Side-chain swaps in an antibody Fv against coenzyme F420H(2) oxidase

A loop glutamate, first in a run of acidic residues, marks this site on coenzyme F420H(2) oxidase (FprA) from Methanobrevibacter arboriphilus. Binding has not been measured, and every structure and outcome here is a computed prediction.

Target sequence: VTIVYDTMHYSTQKMAHEIAEGIMAEGYDVEMFFLHEDERSEIVKSILDSKAIAIGAPTINDEPYPSIGDLMYYLKGLRFERTGIKRKAVTFGSMGGKGGTPASLGKDLGEYGFDVVDTCEVYYVPDEEENKACFKLGQKLVEEAKKI

Starting Fv: VH: QVQLVQSGAEVKKPGASVKVSCKASGYTFTHYYIHWVRQAPGQGLEWMGRINPSSGSTKYAPRLQDRVTMTRDTSTSTVYMELSSLRSEDTAVYYCARSGYYFGSFDYWGQGTTVTVSS VL: DVVMTQSPLSLPVTLGQPASISCKSSQSLVYSDGNTYLNWFQQRPGQSPRRLIYKVSNRDSGVPDRFSGSGSGTDFTLKISRVEAEDVGVYYCMQGTHFPYTFGQGTRLEIK

Numbering is sequential along each chain. The glutamate, target Glu37, and its neighbor Asp38 form salt bridges with heavy-chain Arg50. Heavy-chain Tyr33, Asn52 and Ser54 hydrogen-bond to the backbone of an adjoining target strand. Each mutant derives from the best design so far, the incumbent.

The first mutant combines heavy-chain p.Gly100Ser with light-chain p.Asp33Tyr + p.Arg59Leu + p.Phe99Arg. Only Asp33 starts with steady contacts, against target His36 and Tyr65. The predicted call is little change in binding, and the starting design stays. Tyr33 lies along target Glu63 to Pro66 and Arg99 pairs with target Glu37, but these contacts bring no net benefit.

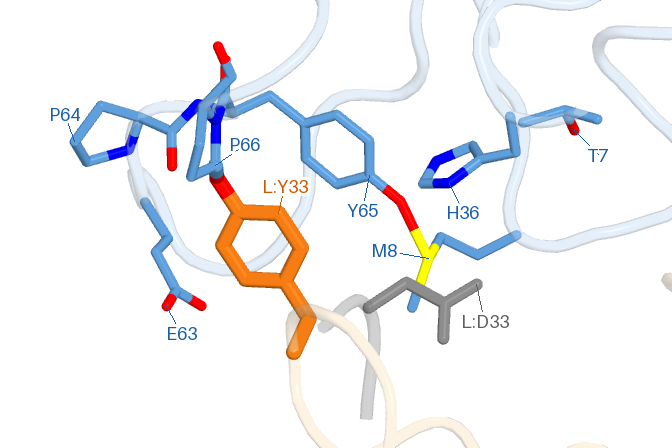
Light-chain p.Asp33Tyr near target His36 and Tyr65, with the old side chain gray, the new one orange and target residues blue. Each close-up shows one of several predicted models, with close polar atoms joined by dashes; the discussion ignores those that don't recur across predictions.

Here heavy-chain p.Ser99Ile + p.Tyr102Trp + p.Gly104Ser is examined with light-chain p.Asp33Tyr + p.Phe99Arg. Tyr102 rests on target Tyr10 and Asp33 on target His36 and Tyr65; the others lack steady contacts. Predicted binding is enhanced, and this becomes the incumbent. Trp102 covers target His9 and Tyr10, Tyr33 meets target Ile60, Tyr65 and Pro66, and Arg99 again pairs with Glu37. The broader tryptophan ring may help, though no swap is isolated.

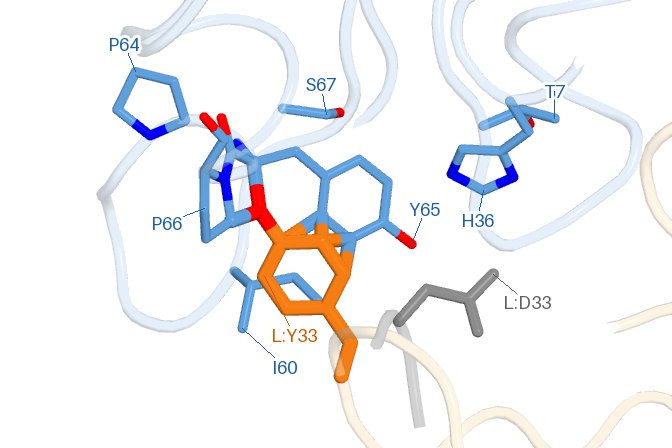
Light-chain p.Asp33Tyr near target Ile60, Tyr65 and Pro66.

Heavy-chain p.Ile99Met + p.Phe103Gly + p.Ser105Gly comes with light-chain p.Lys55Glu + p.Arg59Leu. Lys55 grazes target Met8, and the rest have no steady partner in the incumbent. What the set does is boost predicted binding slightly, and it is kept. None of the new residues holds a contact, but heavy-chain Trp102 gains target Phe34, perhaps because the glycines let its loop settle differently.

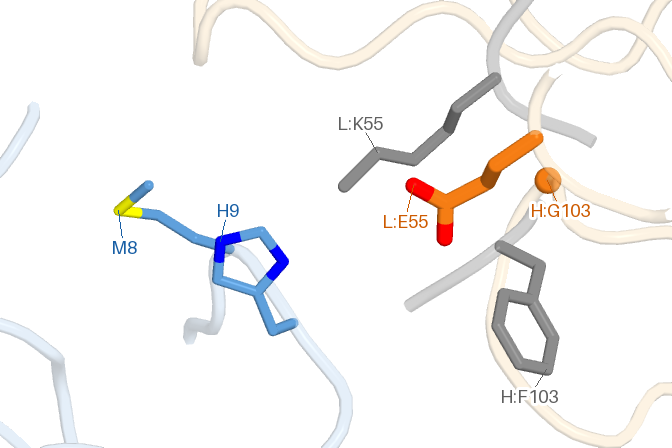
Heavy-chain p.Phe103Gly and light-chain p.Lys55Glu near target Met8 and His9.

Heavy-chain p.Gly100Ser replaces a residue that just brushes target Gln13. The serine form is predicted to grip slightly more tightly and is carried forward. Its backbone hydrogen-bonds to Gln13, and heavy-chain Thr28 settles against target Glu21. Since the bond uses the backbone, serine may act by steadying the loop.

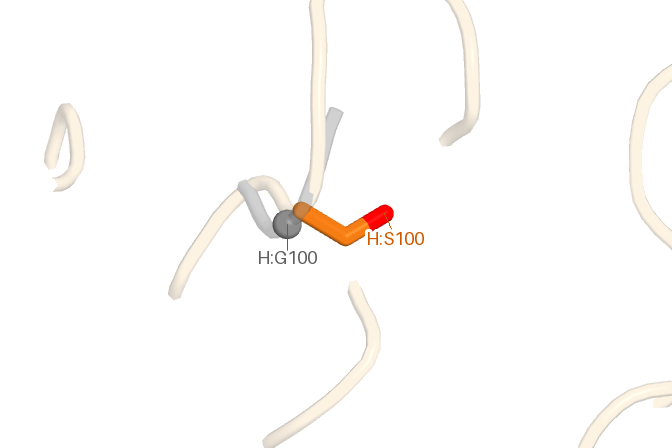
Heavy-chain p.Gly100Ser, with no target residue close enough to draw.

Heavy-chain p.Met99Arg + p.Ser100Tyr alters that Gln13-bonded serine and a methionine without steady target contact. Judged against the incumbent, the pair confers diminished predicted binding and is dropped. Tyr100 keeps the backbone bond, but hydrogen bonds from heavy-chain His31 to the target His17 backbone and heavy-chain Ser57 to target Asp38 disappear. Arg99 finds no target partner, and its charge may disturb the base of the loop.

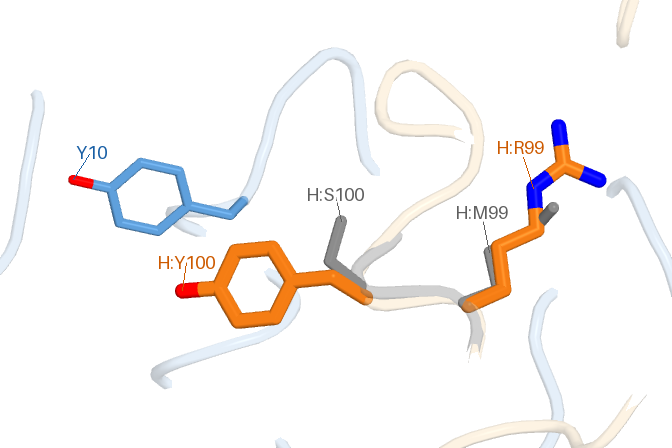
Heavy-chain p.Met99Arg + p.Ser100Tyr near target Tyr10.

Heavy-chain p.Met99Val accompanies light-chain p.Tyr33Asp + p.Glu55Lys. Only Tyr33 engages the target, by now hydrogen-bonding to its Asp6 and Ser67 and lying against its Asp6, Met8, His36 and Tyr65. The prediction is essentially unchanged binding, so the incumbent stays. Asp33 retains just Tyr65, suggesting that the tyrosine's wide footprint is worth less than it appears.

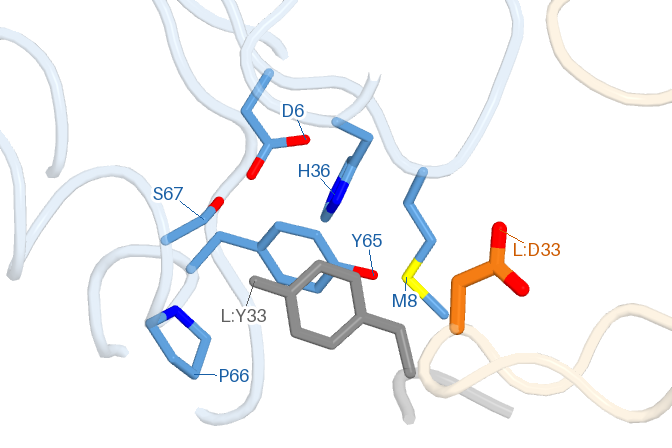
Light-chain p.Tyr33Asp near target Asp6, Met8, His36, Tyr65 and Ser67.

Heavy-chain p.Tyr33Asn + p.Asn52Thr is examined with light-chain p.Asn35Met. The old residues hydrogen-bond to the target backbone at Phe34, Met32 and Met8, respectively. Both heavy-chain residues also bond to target Asp38, and the tyrosine ring lies against Phe34, Glu37 and Asp38. Predicted binding is greatly diminished, and the mutant is discarded. It cannot be placed reliably on the target. The shorter heavy-chain side chains plausibly fail to bridge strand and acidic loop, though any of the swaps could contribute.

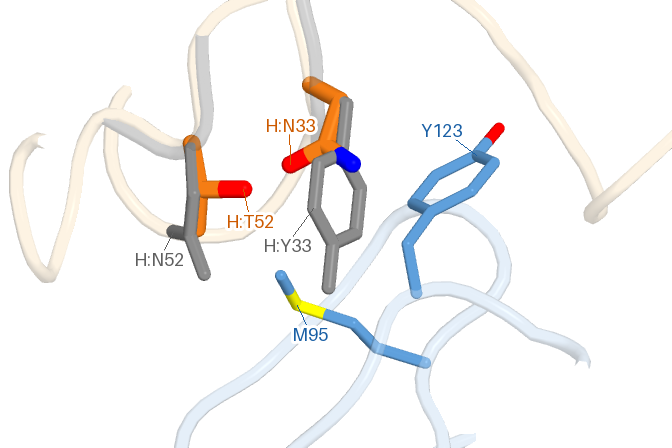
Heavy-chain p.Tyr33Asn + p.Asn52Thr near target Met95 and Tyr123, with the old binder laid onto the new pose.

Heavy-chain p.Gly105Ala adds a methyl group to a residue with no steady target contact. Its effect is to leave predicted binding about as it was, and glycine stays. Alanine also makes no lasting contact, and small gains and losses elsewhere appear to cancel.

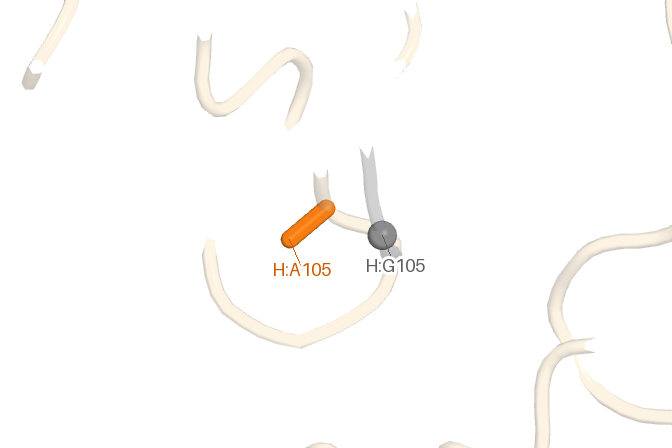
Heavy-chain p.Gly105Ala, with no target residue close enough to draw.

Heavy-chain p.Met99Leu + p.Ser100Tyr joins light-chain p.Asn35Lys. Met99 lacks a target partner, Ser100 bonds to target Gln13, and Asn35 to the target Met8 backbone. This form grips slightly more tightly in the model and becomes the incumbent. Tyr100 keeps the Gln13 bond and leans on target Tyr10, while Lys35 only skims target Met8 and His9. Aromatic packing may supply the gain, which points to arginine as the likelier liability in the earlier Tyr100 mutant.

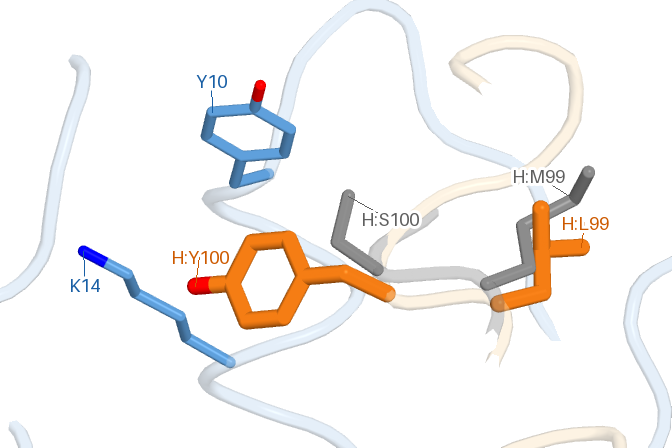
Heavy-chain p.Met99Leu + p.Ser100Tyr near target Tyr10 and Lys14.

Heavy-chain p.Leu99Ile + p.Gly103Asp changes residues that hold no steady target contact. Relative to the incumbent, it confers weaker predicted binding and is set aside. Asp103 presses against target His9 and Tyr10 and bonds to the Tyr10 backbone, while heavy-chain Tyr100 loses both Tyr10 and Gln13. The aspartate may be displacing more useful interactions.

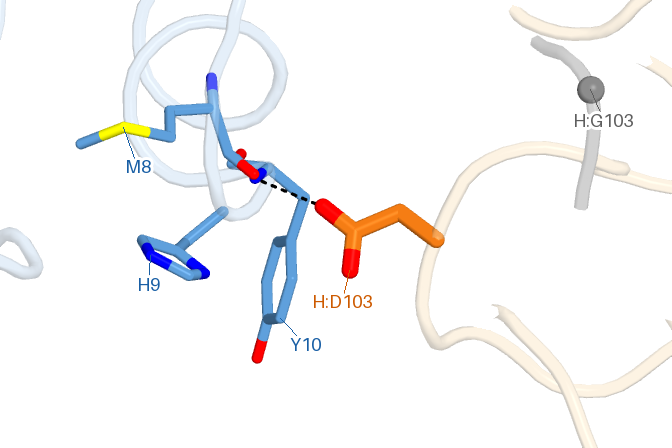
Heavy-chain p.Gly103Asp near target Met8, His9 and Tyr10, with the old binder laid onto the new pose.

Heavy-chain p.Lys59Arg is paired with light-chain p.Lys35Asn. Lys59 bonds to the target Glu37 backbone and forms a salt bridge with Glu39; Lys35 grazes target Met8 and His9. The computed call is no appreciable change in binding, and both lysines stay. Arg59 makes the same polar contacts, suggesting that either positive side chain serves, and Asn35 recovers its bond to Met8.

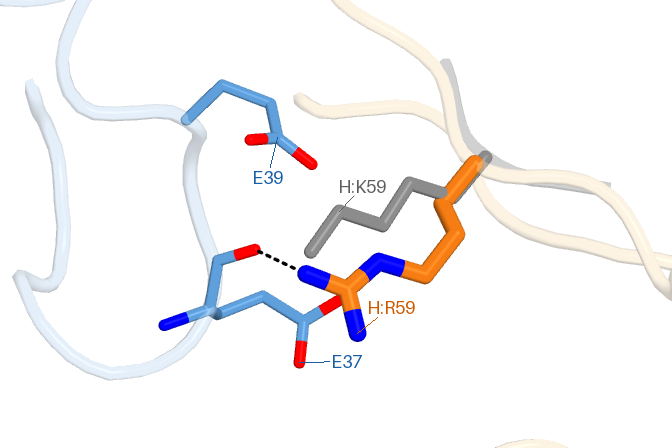
Heavy-chain p.Lys59Arg near target Glu37 and Glu39.

Here the swaps are heavy-chain p.Arg50Lys + p.Ser54Arg and light-chain p.Tyr54Leu. Arg50 pairs with target Glu37 and Asp38, Ser54 touches target Glu31 and bonds to the Met32 backbone, and the framework Tyr54 rests on target Tyr10. Modelled binding is sharply diminished, and the incumbent stands. No dependable pose emerges to show why. Lysine may not reproduce arginine's spread of hydrogen bonds, Arg54 may crowd the strand, or the lost ring may matter.

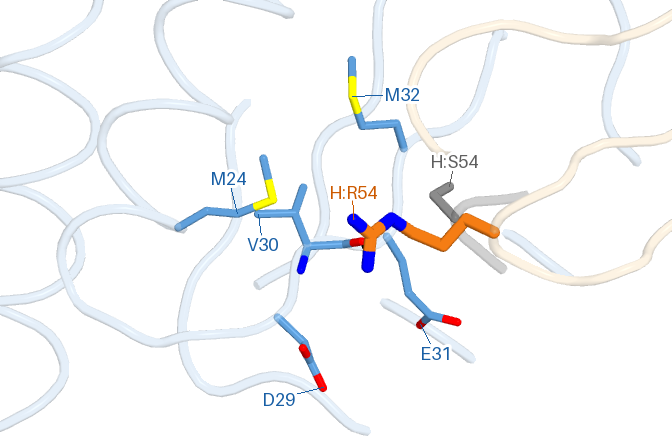
Heavy-chain p.Ser54Arg near target Val30, Glu31 and Met32.

Heavy-chain p.Asn52His replaces the amide linking the target Met32 backbone to Asp38. What it does is reduce predicted binding severely, so asparagine is retained. The complex has no trustworthy arrangement. This lone swap isolates position 52, where a bulkier ring probably cannot match the amide's hydrogen-bond geometry.

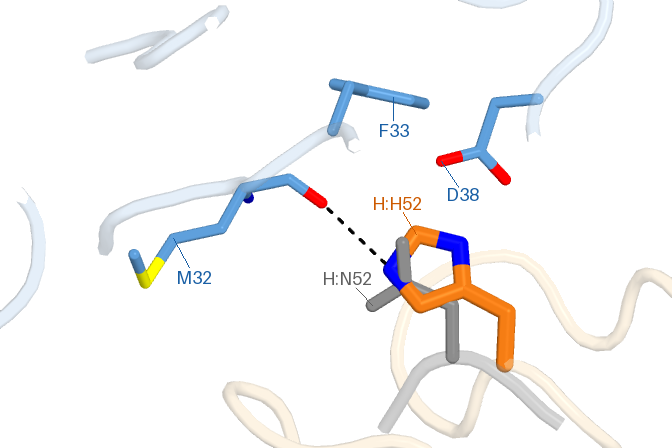
Heavy-chain p.Asn52His near target Met32, Phe33 and Asp38.

Heavy-chain p.Leu99Ile is combined with light-chain p.Ser32Thr. Leu99 has no steady target partner, and Ser32 brushes target His36. This form is expected to grip about as tightly as the incumbent and is not adopted. Thr32 meets target Tyr65 while light-chain Tyr33 releases His36, apparently an even trade. Isoleucine seems tolerated, implicating Asp103 in the earlier loss.

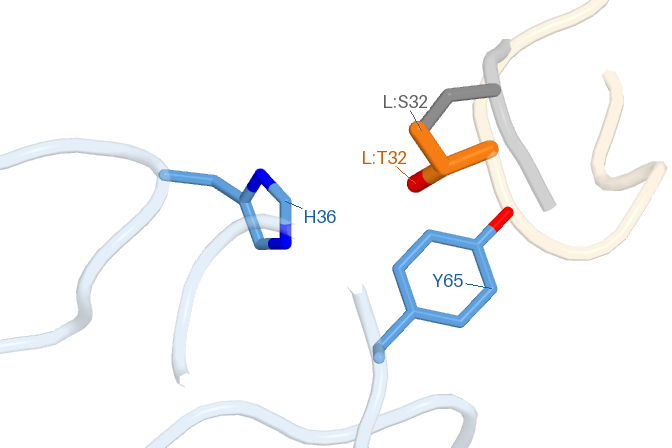
Light-chain p.Ser32Thr near target His36 and Tyr65.

The best design overall carries heavy-chain p.Ser99Leu + p.Gly100Tyr + p.Tyr102Trp + p.Phe103Gly + p.Gly104Ser + p.Ser105Gly and light-chain p.Asp33Tyr + p.Asn35Lys + p.Lys55Glu + p.Arg59Leu + p.Phe99Arg. It is predicted to bind far better than the start, with moderate confidence in its interface.

Final Fv: VH: QVQLVQSGAEVKKPGASVKVSCKASGYTFTHYYIHWVRQAPGQGLEWMGRINPSSGSTKYAPRLQDRVTMTRDTSTSTVYMELSSLRSEDTAVYYCARLYYWGSGFDYWGQGTTVTVSS VL: DVVMTQSPLSLPVTLGQPASISCKSSQSLVYSYGKTYLNWFQQRPGQSPRRLIYEVSNLDSGVPDRFSGSGSGTDFTLKISRVEAEDVGVYYCMQGTHRPYTFGQGTRLEIK

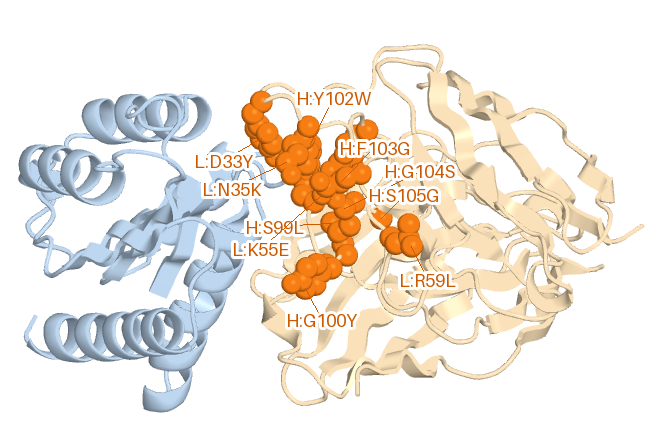
The final complex, with the target pale blue, the binder pale orange and side chains that differ from the start as orange spheres.

The predictions favor a precise polar core against the target's strand and acidic loop. Heavy-chain Tyr33, Asn52 and Ser54 bond to the strand backbone, heavy-chain Arg50 meets Glu37 and Asp38, and lysine or arginine at heavy-chain 59 meets Glu39. Light-chain Arg99 adds positive charge at Glu37, while heavy-chain Thr28, His31 and Tyr32, never varied, hold the target helix at His17 and Glu21.

Around that core they favor aromatics, with heavy-chain Tyr100 and Tyr101 at target Tyr10 and Trp102 ending up against target Phe34, His36 and Glu37, although no ring is tested alone. An uncharged, hydrophobic residue suits heavy-chain 99, and glycine suits heavy-chain 103. Light-chain 33 and 35 appear permissive. The clearest thing to avoid is histidine at heavy-chain 52. Combined swaps also argue against shortening heavy-chain Tyr33, disturbing heavy-chain Arg50 or Ser54 or light-chain Tyr54, and placing arginine at heavy-chain 99 or aspartate at heavy-chain 103.